Client: What surface of the target does this nanobody cover?

Consultant: It covers a mostly helical patch of Helicobacter HypA, a hydrogenase maturation factor. The N-terminal helix, a second helix and the loop after it present a mix of hydrophobic and acidic side chains.

Client: Here is the target: MHEYSVVAALLETCMEYLESNNATAVTSIKISIGQRANIDKTLLESAFDVLKADFPQISNAKIDIITKKLMLTCKDCGGEFHNLSNPTYPFCNGKNTQITQGRDILLESLELEIKEKK

And here is the starting nanobody: QVQLVESGGGLVQAGGSLRLSCGASGTDRSFILWGWYRQASGKQRELVASILLSGTTNYADSVKGRFTISRDNAKNTVYLQMNSLKPEDTAVYYCKALRDDLFGVPVYWGQGTQVTVSS

A model of the two together, with the target as the first chain:
């Protein structure tokens, strides 16, 4: 998924919230991106600046992008680790591991402005 | 090379209708976003309407209820149906397209088409 497609999905979500809340603007957006999400934070910010121009209800919103580390958890012993090249937990040699953080892009919060229509 | 070409502009009486089209050539890939902008003489270019691949639309307050944006992904074409036209809608109308390209420029603009609404 490319950064422009991610921002497009974000804008769709913002527009849905604006409509459902009868809001006039989005004032603040906070999202998190995982280390393994294959998303560049700087390019995502640039894509947001490009795409938001078509959405004046959103174009003045402050965006805060938080990066979350990749985290694997061993299901055998519950240990956590960050080995990107080897999914084997190094202390118990368990291979039953699962990524528990750092794969996702999440909308953390959204602030809206409600104004009377003129 | 991607090229956008607008059509459908012209002279129309107030209260009339026009339908603008913008087609893309030089690509078989869909665009994430299409938009229509307009620029009246001596003014800044302003957004008129936009549409995402999903069909989610946005309109400037000045055109809501009068203009409708739509897209035909199979033809790589965007449309703007303009009804109840007013003299203040007089402007050059530009189409805009955006794609998520790994190479080159992500935003494309058309050359513009003149719309003139007489009173």
């Amino acid at each position: 998924m490319h950064e422009y497609s991610v921002v497009a999905a974000l804008l769709e979500t913002c527009m849905e919230y604006l409509e459902s809340n009868n809001a006039t603007a989005v004032t603040s957006i906070k999202i998190s991106i995982g280390q393994r999400a294959n998303i560049d934070k700087t390019l995502l910010e640039s894509a947001f600046d490009v795409l938001k121009a078509d959405f004046p209800q959103i174009s003045n919103a402050k965006i805060d992008i938080i990066t979350k580390k990749l985290m694997l958890t061993c299901k055998d012993c519950g240990g956590e680790f960050h080995n990107l090249s080897n999914p084997t937990y190094p202390f118990c040699n368990g291979k039953n591991t699962q990524i528990t953080q750092g794969r996702d892009i999440l909308l953390e919060s959204l602030e809206l402005e409600i104004k009377e229509k003129k | 090379q991607v090229q956008l070409v607008e059509s459908g502009g012209g002279l129309v009486q107030a209260g009339g209708s026009l339908r603008l089209s913008c087609g893309a050539s030089g690509t078989d890939r869909s665009f994430i976003l299409w938009g229509w902008y307009r620029q009246a003489s001596g003014k800044q270019r302003e957004l008129v309407a936009s549409i995402l691949l999903s069909g989610t639309t946005n309109y400037a307050d000045s055109v809501k209820g009068r203009f409708t944006i739509s897209r035909d992904n199979a033809k790589n074409t965007v449309y703007l149906q303009m009804n109840s036209l007013k003299p203040e809608d007089t402007a050059v109308y530009y189409c805009k397209a955006l794609r998520d390209d790994l190479f080159g420029v992500p935003v494309y603009w058309g050359q513009g088409t003149q719309v003139t609404v007489s009173s």

How should I read your answers?

Consultant: All structures and outcomes are computed, with no experiment behind them. Numbering runs sequentially along each chain, without an antibody scheme. Each candidate is made from, and compared with, the best so far, which I call the working design.

Client: Are leucine in place of Asp100 and serine in place of Leu102, both in the binder's CDR3, likely to hurt the interaction?

Consultant: Yes, they are predicted to hurt it. Asp100 rests against the target's His2 and Tyr4 and hydrogen-bonds to its Ser5, while Leu102 only grazes His2. Leucine's side chain cannot make those bonds, a possible cause, but the candidate has no reliable pose and the mutations cannot be separated.

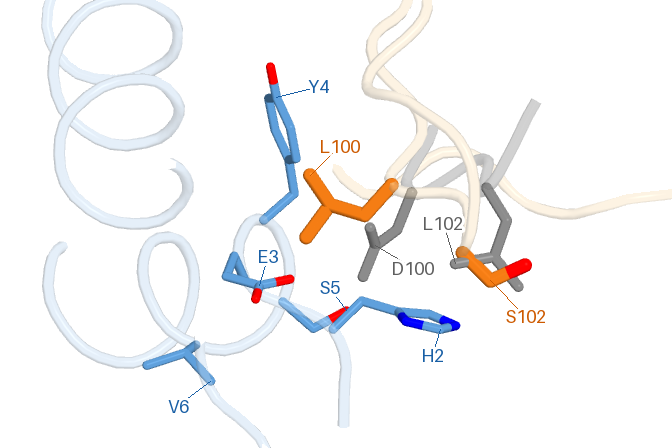
Leucine in place of Asp100 and serine in place of Leu102, laid onto the earlier pose, with old side chains gray, new ones orange and target His2 to Val6 blue. In every panel, a dashed line is a polar contact in that particular model; the discussion ignores those that don't recur across predictions.

Client: With tyrosine in place of Phe103, does it bind more tightly than the working design?

Consultant: No, predicted binding is weaker. This CDR3 phenylalanine has no lasting target contact, and the candidate's placement is uncertain, so contacts offer no explanation.

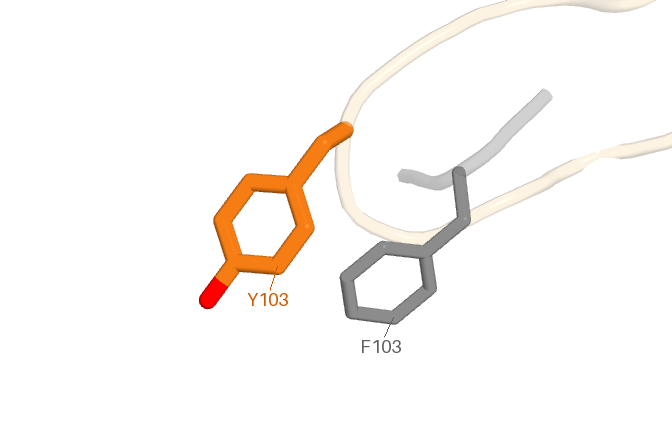
Tyrosine in place of Phe103, laid onto the earlier pose, with no target residue close enough to draw.

Client: With tyrosine in place of Leu102, would binding suffer?

Consultant: Yes, it is expected to suffer. The leucine just brushes target His2. A bulky ring may be awkward at this edge, but there is no dependable pose to check.

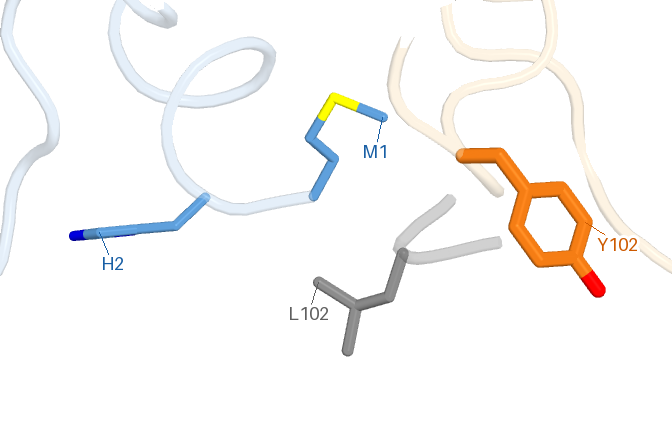
Tyrosine in place of Leu102, with target Met1 and His2.

Client: Does glycine in place of Leu102 undermine what the working design does well?

Consultant: No, it keeps pace in the predictions, though its pose is uncertain. That suggests the leucine's light touch on target His2 adds little. The starting sequence remains the working design.

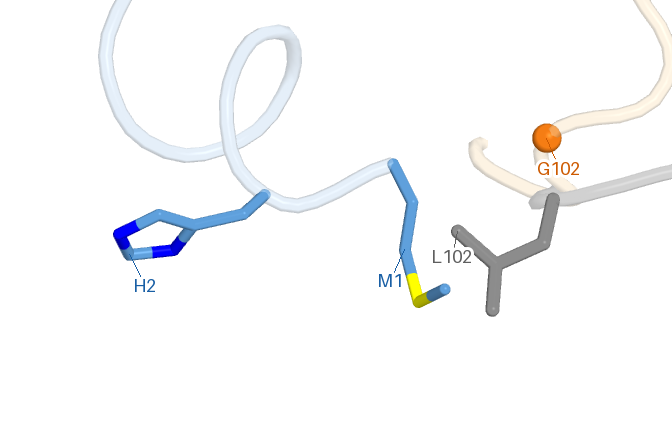
Glycine in place of Leu102, with target Met1 and His2.

Client: Does alanine in place of Asn58, in CDR2, make it a weaker binder?

Consultant: No, a stronger one by prediction, and this becomes the working design. Asparagine lies against the target's Met15 and Phe55 and hydrogen-bonds to its Gln57 and Asp54 backbone. Alanine keeps only the Phe55 contact. Burying an amide costs it its bonds to water, so a small nonpolar group may suit this spot better.

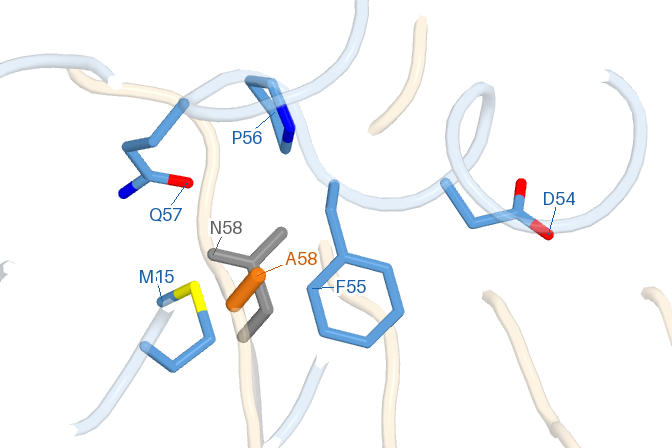
Alanine in place of Asn58, with target Met15 and Asp54 to Gln57.

Client: Is serine in place of Thr57 likely to hurt the interaction?

Consultant: No, it is predicted to help, and it carries forward. This CDR2 residue skims target Met15 and, without threonine's methyl group, skims Phe55 too. Such faint contacts hardly explain the gain.

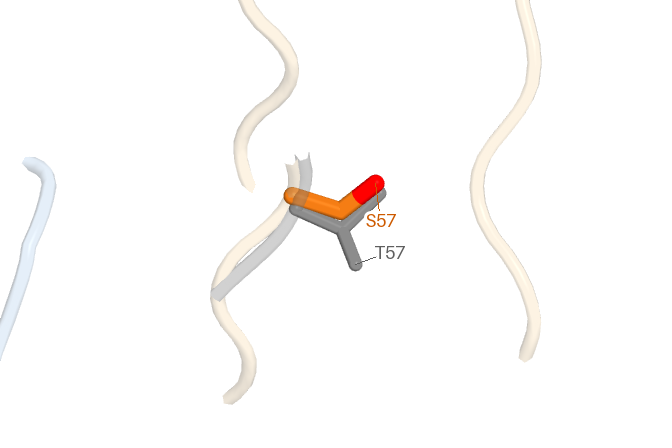
Serine in place of Thr57, with no target residue close enough to draw.

Client: Do phenylalanine in place of Leu33 and asparagine in place of Asp100 give tighter binding?

Consultant: No, computed binding is far weaker. In the working design, Leu33 of CDR1 nestles against the target's Leu51, Asp54 and Phe55, and Asp100 meets its Tyr4. A rigid ring might crowd the leucine's site, but with paired mutations and no trustworthy pose, that is only an inference.

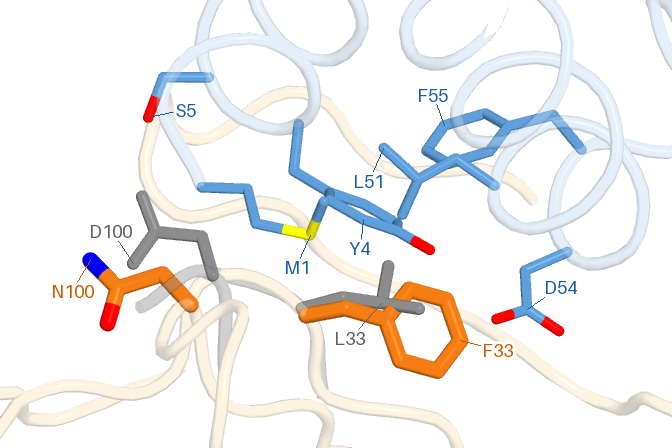
Phenylalanine in place of Leu33 and asparagine in place of Asp100, laid onto the earlier pose, with target residues including Tyr4, Ser5, Leu51, Asp54 and Phe55.

Client: With leucine in place of Ile32 and glycine in place of Leu102, would binding suffer?

Consultant: No, modelled binding improves, and both are kept. In CDR1, Ile32 touches target Tyr4, whereas leucine, branching farther from the backbone, also reaches Ala8. Glycine gives up a marginal contact with target Met1. Broader hydrophobic contact with the helix is a plausible cause, since glycine alone makes little difference, though that comparison uses the starting design.

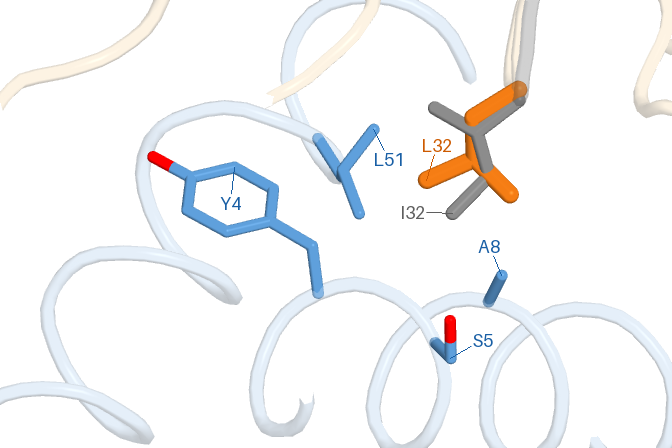
Leucine in place of Ile32, with target Tyr4, Ser5, Ala8 and Leu51.

Client: Does tyrosine in place of Phe103 undermine the present working design?

Consultant: No, here it is predicted to keep pace. Phenylalanine has no stable target contact, and tyrosine merely grazes target Met1. It is not adopted, but it shows that a mutation's effect can depend on the surrounding sequence.

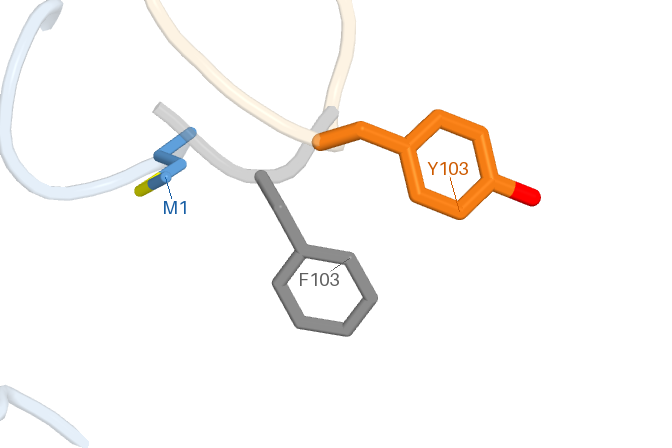
Tyrosine in place of Phe103, with target Met1.

Client: Do phenylalanine in place of Tyr59 and tyrosine in place of Val105 make a weaker binder?

Consultant: Yes, weaker as modelled. In CDR2, position 59 goes from brushing target Pro56 and Gln57 to bonding with Gln57 through its own backbone. In CDR3, Tyr105 retains valine's contact with target Tyr4 and adds a hydrogen bond to the Met1 backbone. But binder Leu33 loses target Phe55, and binder Asp100 loses Tyr4. The new bonds may come at the expense of packing elsewhere.

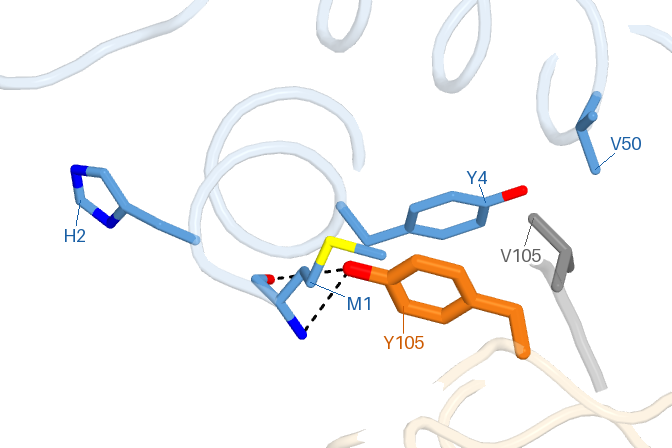
Tyrosine in place of Val105, with target Met1, His2, Tyr4 and Val50.

Client: Are tyrosine in place of Phe103 and alanine in place of Val105 likely to hurt?

Consultant: No, they are expected to help, and both join the working design. Position 103 has no persistent target contact either way, and alanine, like valine, sits against target Tyr4. Because Tyr103 alone is neutral in this background, the gain points to alanine, alone or in combination. A smaller side chain may let CDR3 settle more comfortably.

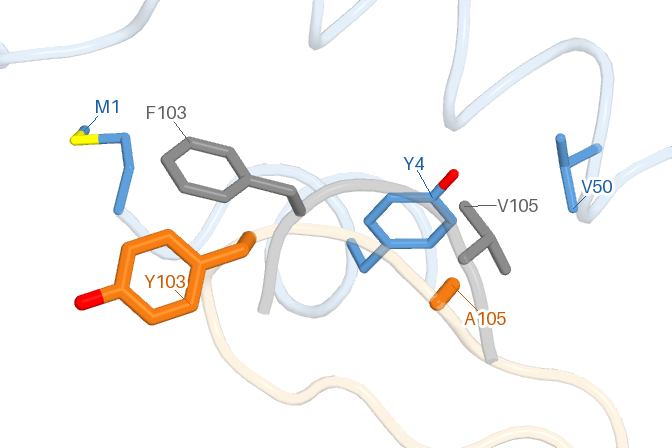
Alanine in place of Val105 and tyrosine in place of Phe103, with target Met1, Tyr4 and Val50.

Client: With methionine in place of Trp34 and arginine in place of Ser54, does it bind more tightly?

Consultant: Yes, predicted binding is tighter, and both carry forward. In CDR2, serine's hydrogen bond to target Glu12 becomes a salt bridge, with arginine also lying against that glutamate. Binder Tyr37 gains packing against target Asp54, while binder Leu52 loses Glu12. Charge pairing is an attractive explanation, but position 34 in CDR1, with no regular target contact before or after, could contribute indirectly.

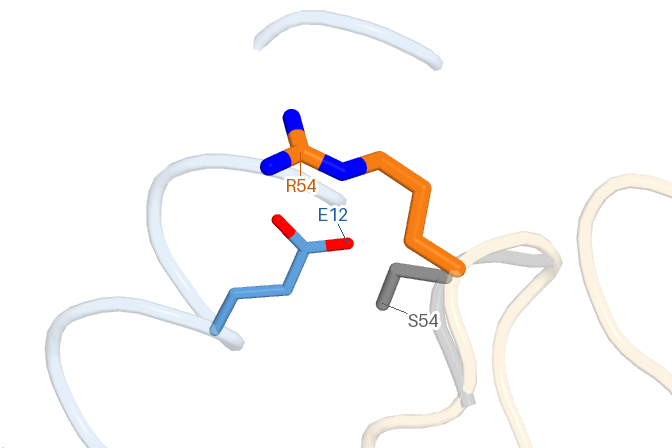
Arginine in place of Ser54, with target Glu12.

Client: With asparagine in place of Leu33 and tyrosine in place of Ala58, would binding suffer?

Consultant: Yes, it is predicted to suffer badly. Position 33 trades packing against target Leu51 and Asp54 for hydrogen bonds to Asp54 and the Leu51 backbone. Tyr58 spreads beyond target Phe55 to Pro56 and Gln57. Neighbors shift too: binder Ser50 and Leu52 gain contacts, but Leu52 loses target Ala8, and binder Tyr37 loses its packing against Asp54. Polarity at 33, bulk at 58 or both could be responsible.

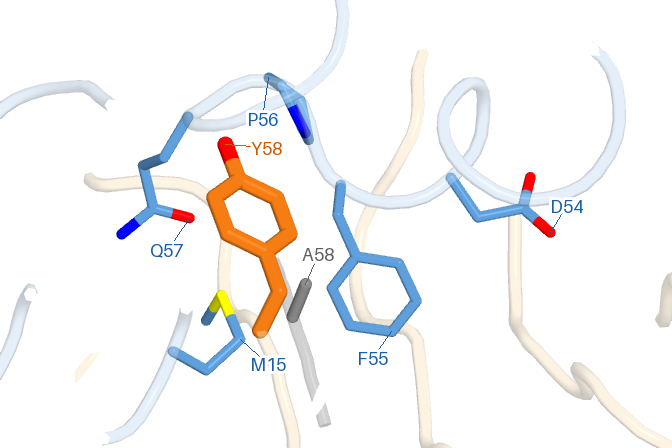
Tyrosine in place of Ala58, with target Met15 and Asp54 to Gln57.

Client: Does leucine in place of Ala58 undermine the working design?

Consultant: Yes, severely, in the predictions. Leucine reaches target Met15 and Pro56 as well as Phe55, and binder Leu52 regains Glu12. However, binder Leu32 loses target Ala8, framework Leu47 loses Pro56, and binder Ser50 loses its bond to the target's Asp54 backbone. Extra bulk here seems to displace the surrounding interface, even when it is hydrophobic.

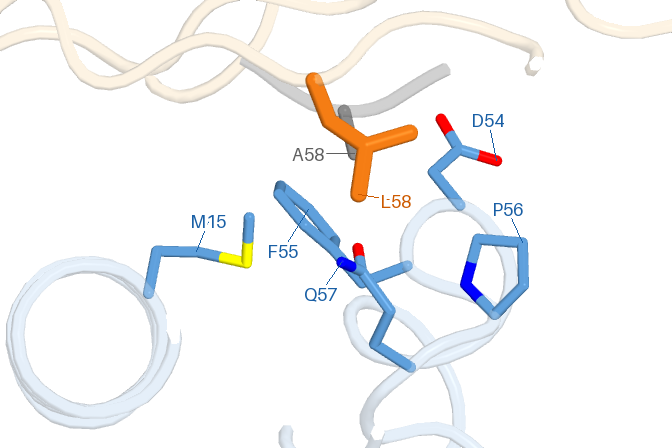
Leucine in place of Ala58, with target Met15 and Asp54 to Gln57.

Client: Do glutamine in place of Tyr59 and arginine in place of Gly102 make a weaker binder?

Consultant: No, computed binding is essentially unchanged, and the working design stays. Position 59 grazes target Pro56 before and after, adding Gln57, while 102 moves its faint contact from target His2 to Met1. Both appear peripheral.

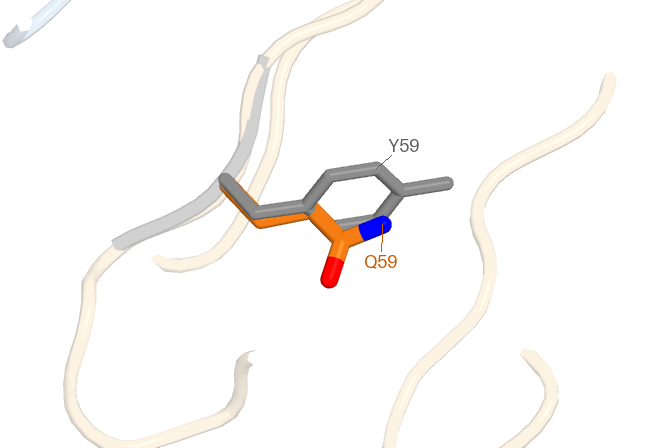
Glutamine in place of Tyr59, with no target residue close enough to draw.

Client: Is asparagine in place of Asp100 likely to hurt the interaction?

Consultant: No, it is expected to stay about the same, so Asp100 remains. Asparagine preserves the hydrogen bond to target Ser5 and exchanges contacts with His2 and Tyr4 for packing against Met1 and a bond to its backbone. The charge thus seems dispensable. That casts suspicion on Phe33 in the earlier pairing, although the background differs.

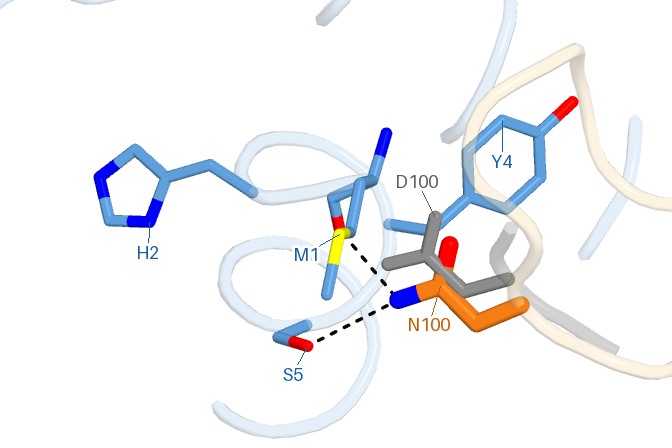
Asparagine in place of Asp100, with target Met1, His2, Tyr4 and Ser5.

Client: Which design comes out best overall?

Consultant: The working design that adds Met34 and Arg54 to Leu32, Ser57, Ala58, Gly102, Tyr103 and Ala105. It is predicted to be far better than the start, with a confidently modelled interface.

Its sequence is: QVQLVESGGGLVQAGGSLRLSCGASGTDRSFLLMGWYRQASGKQRELVASILLRGTSAYADSVKGRFTISRDNAKNTVYLQMNSLKPEDTAVYYCKALRDDGYGAPVYWGQGTQVTVSS

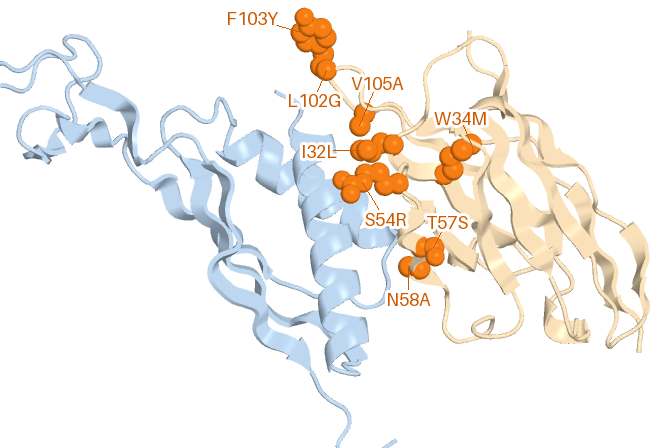
The whole final complex, with the target pale blue, the binder pale orange and side chains that differ from the start as orange spheres.

Client: So what does this target want from a binder?

Consultant: The predictions favor polar partners for its acidic residues. Target Asp54 takes a salt bridge from binder Lys96, a hydrogen bond from Tyr37 and another, to its backbone, from Ser50, though no candidate varies those positions. Target Glu12 pairs with binder Arg54.

Around these, they favor moderately sized hydrophobic side chains: binder Leu32 on target Tyr4 and Ala8, Leu33 and Leu98 on target Leu51, Leu52 on target Ala8 and Phe55, and Leu47 on target Pro56. Alanine is preferred at binder positions 58 and 105, facing Phe55 and Tyr4 respectively, and either aspartate or asparagine at 100 can bond to target Ser5.

They disfavor bulk at 58 most clearly. Paired mutations also caution against an aromatic or polar residue at 33, leucine at 100 and a large ring at 105. On this surface, added contacts tend to fare poorly in the predictions when they disturb the fit around Asp54 and Phe55.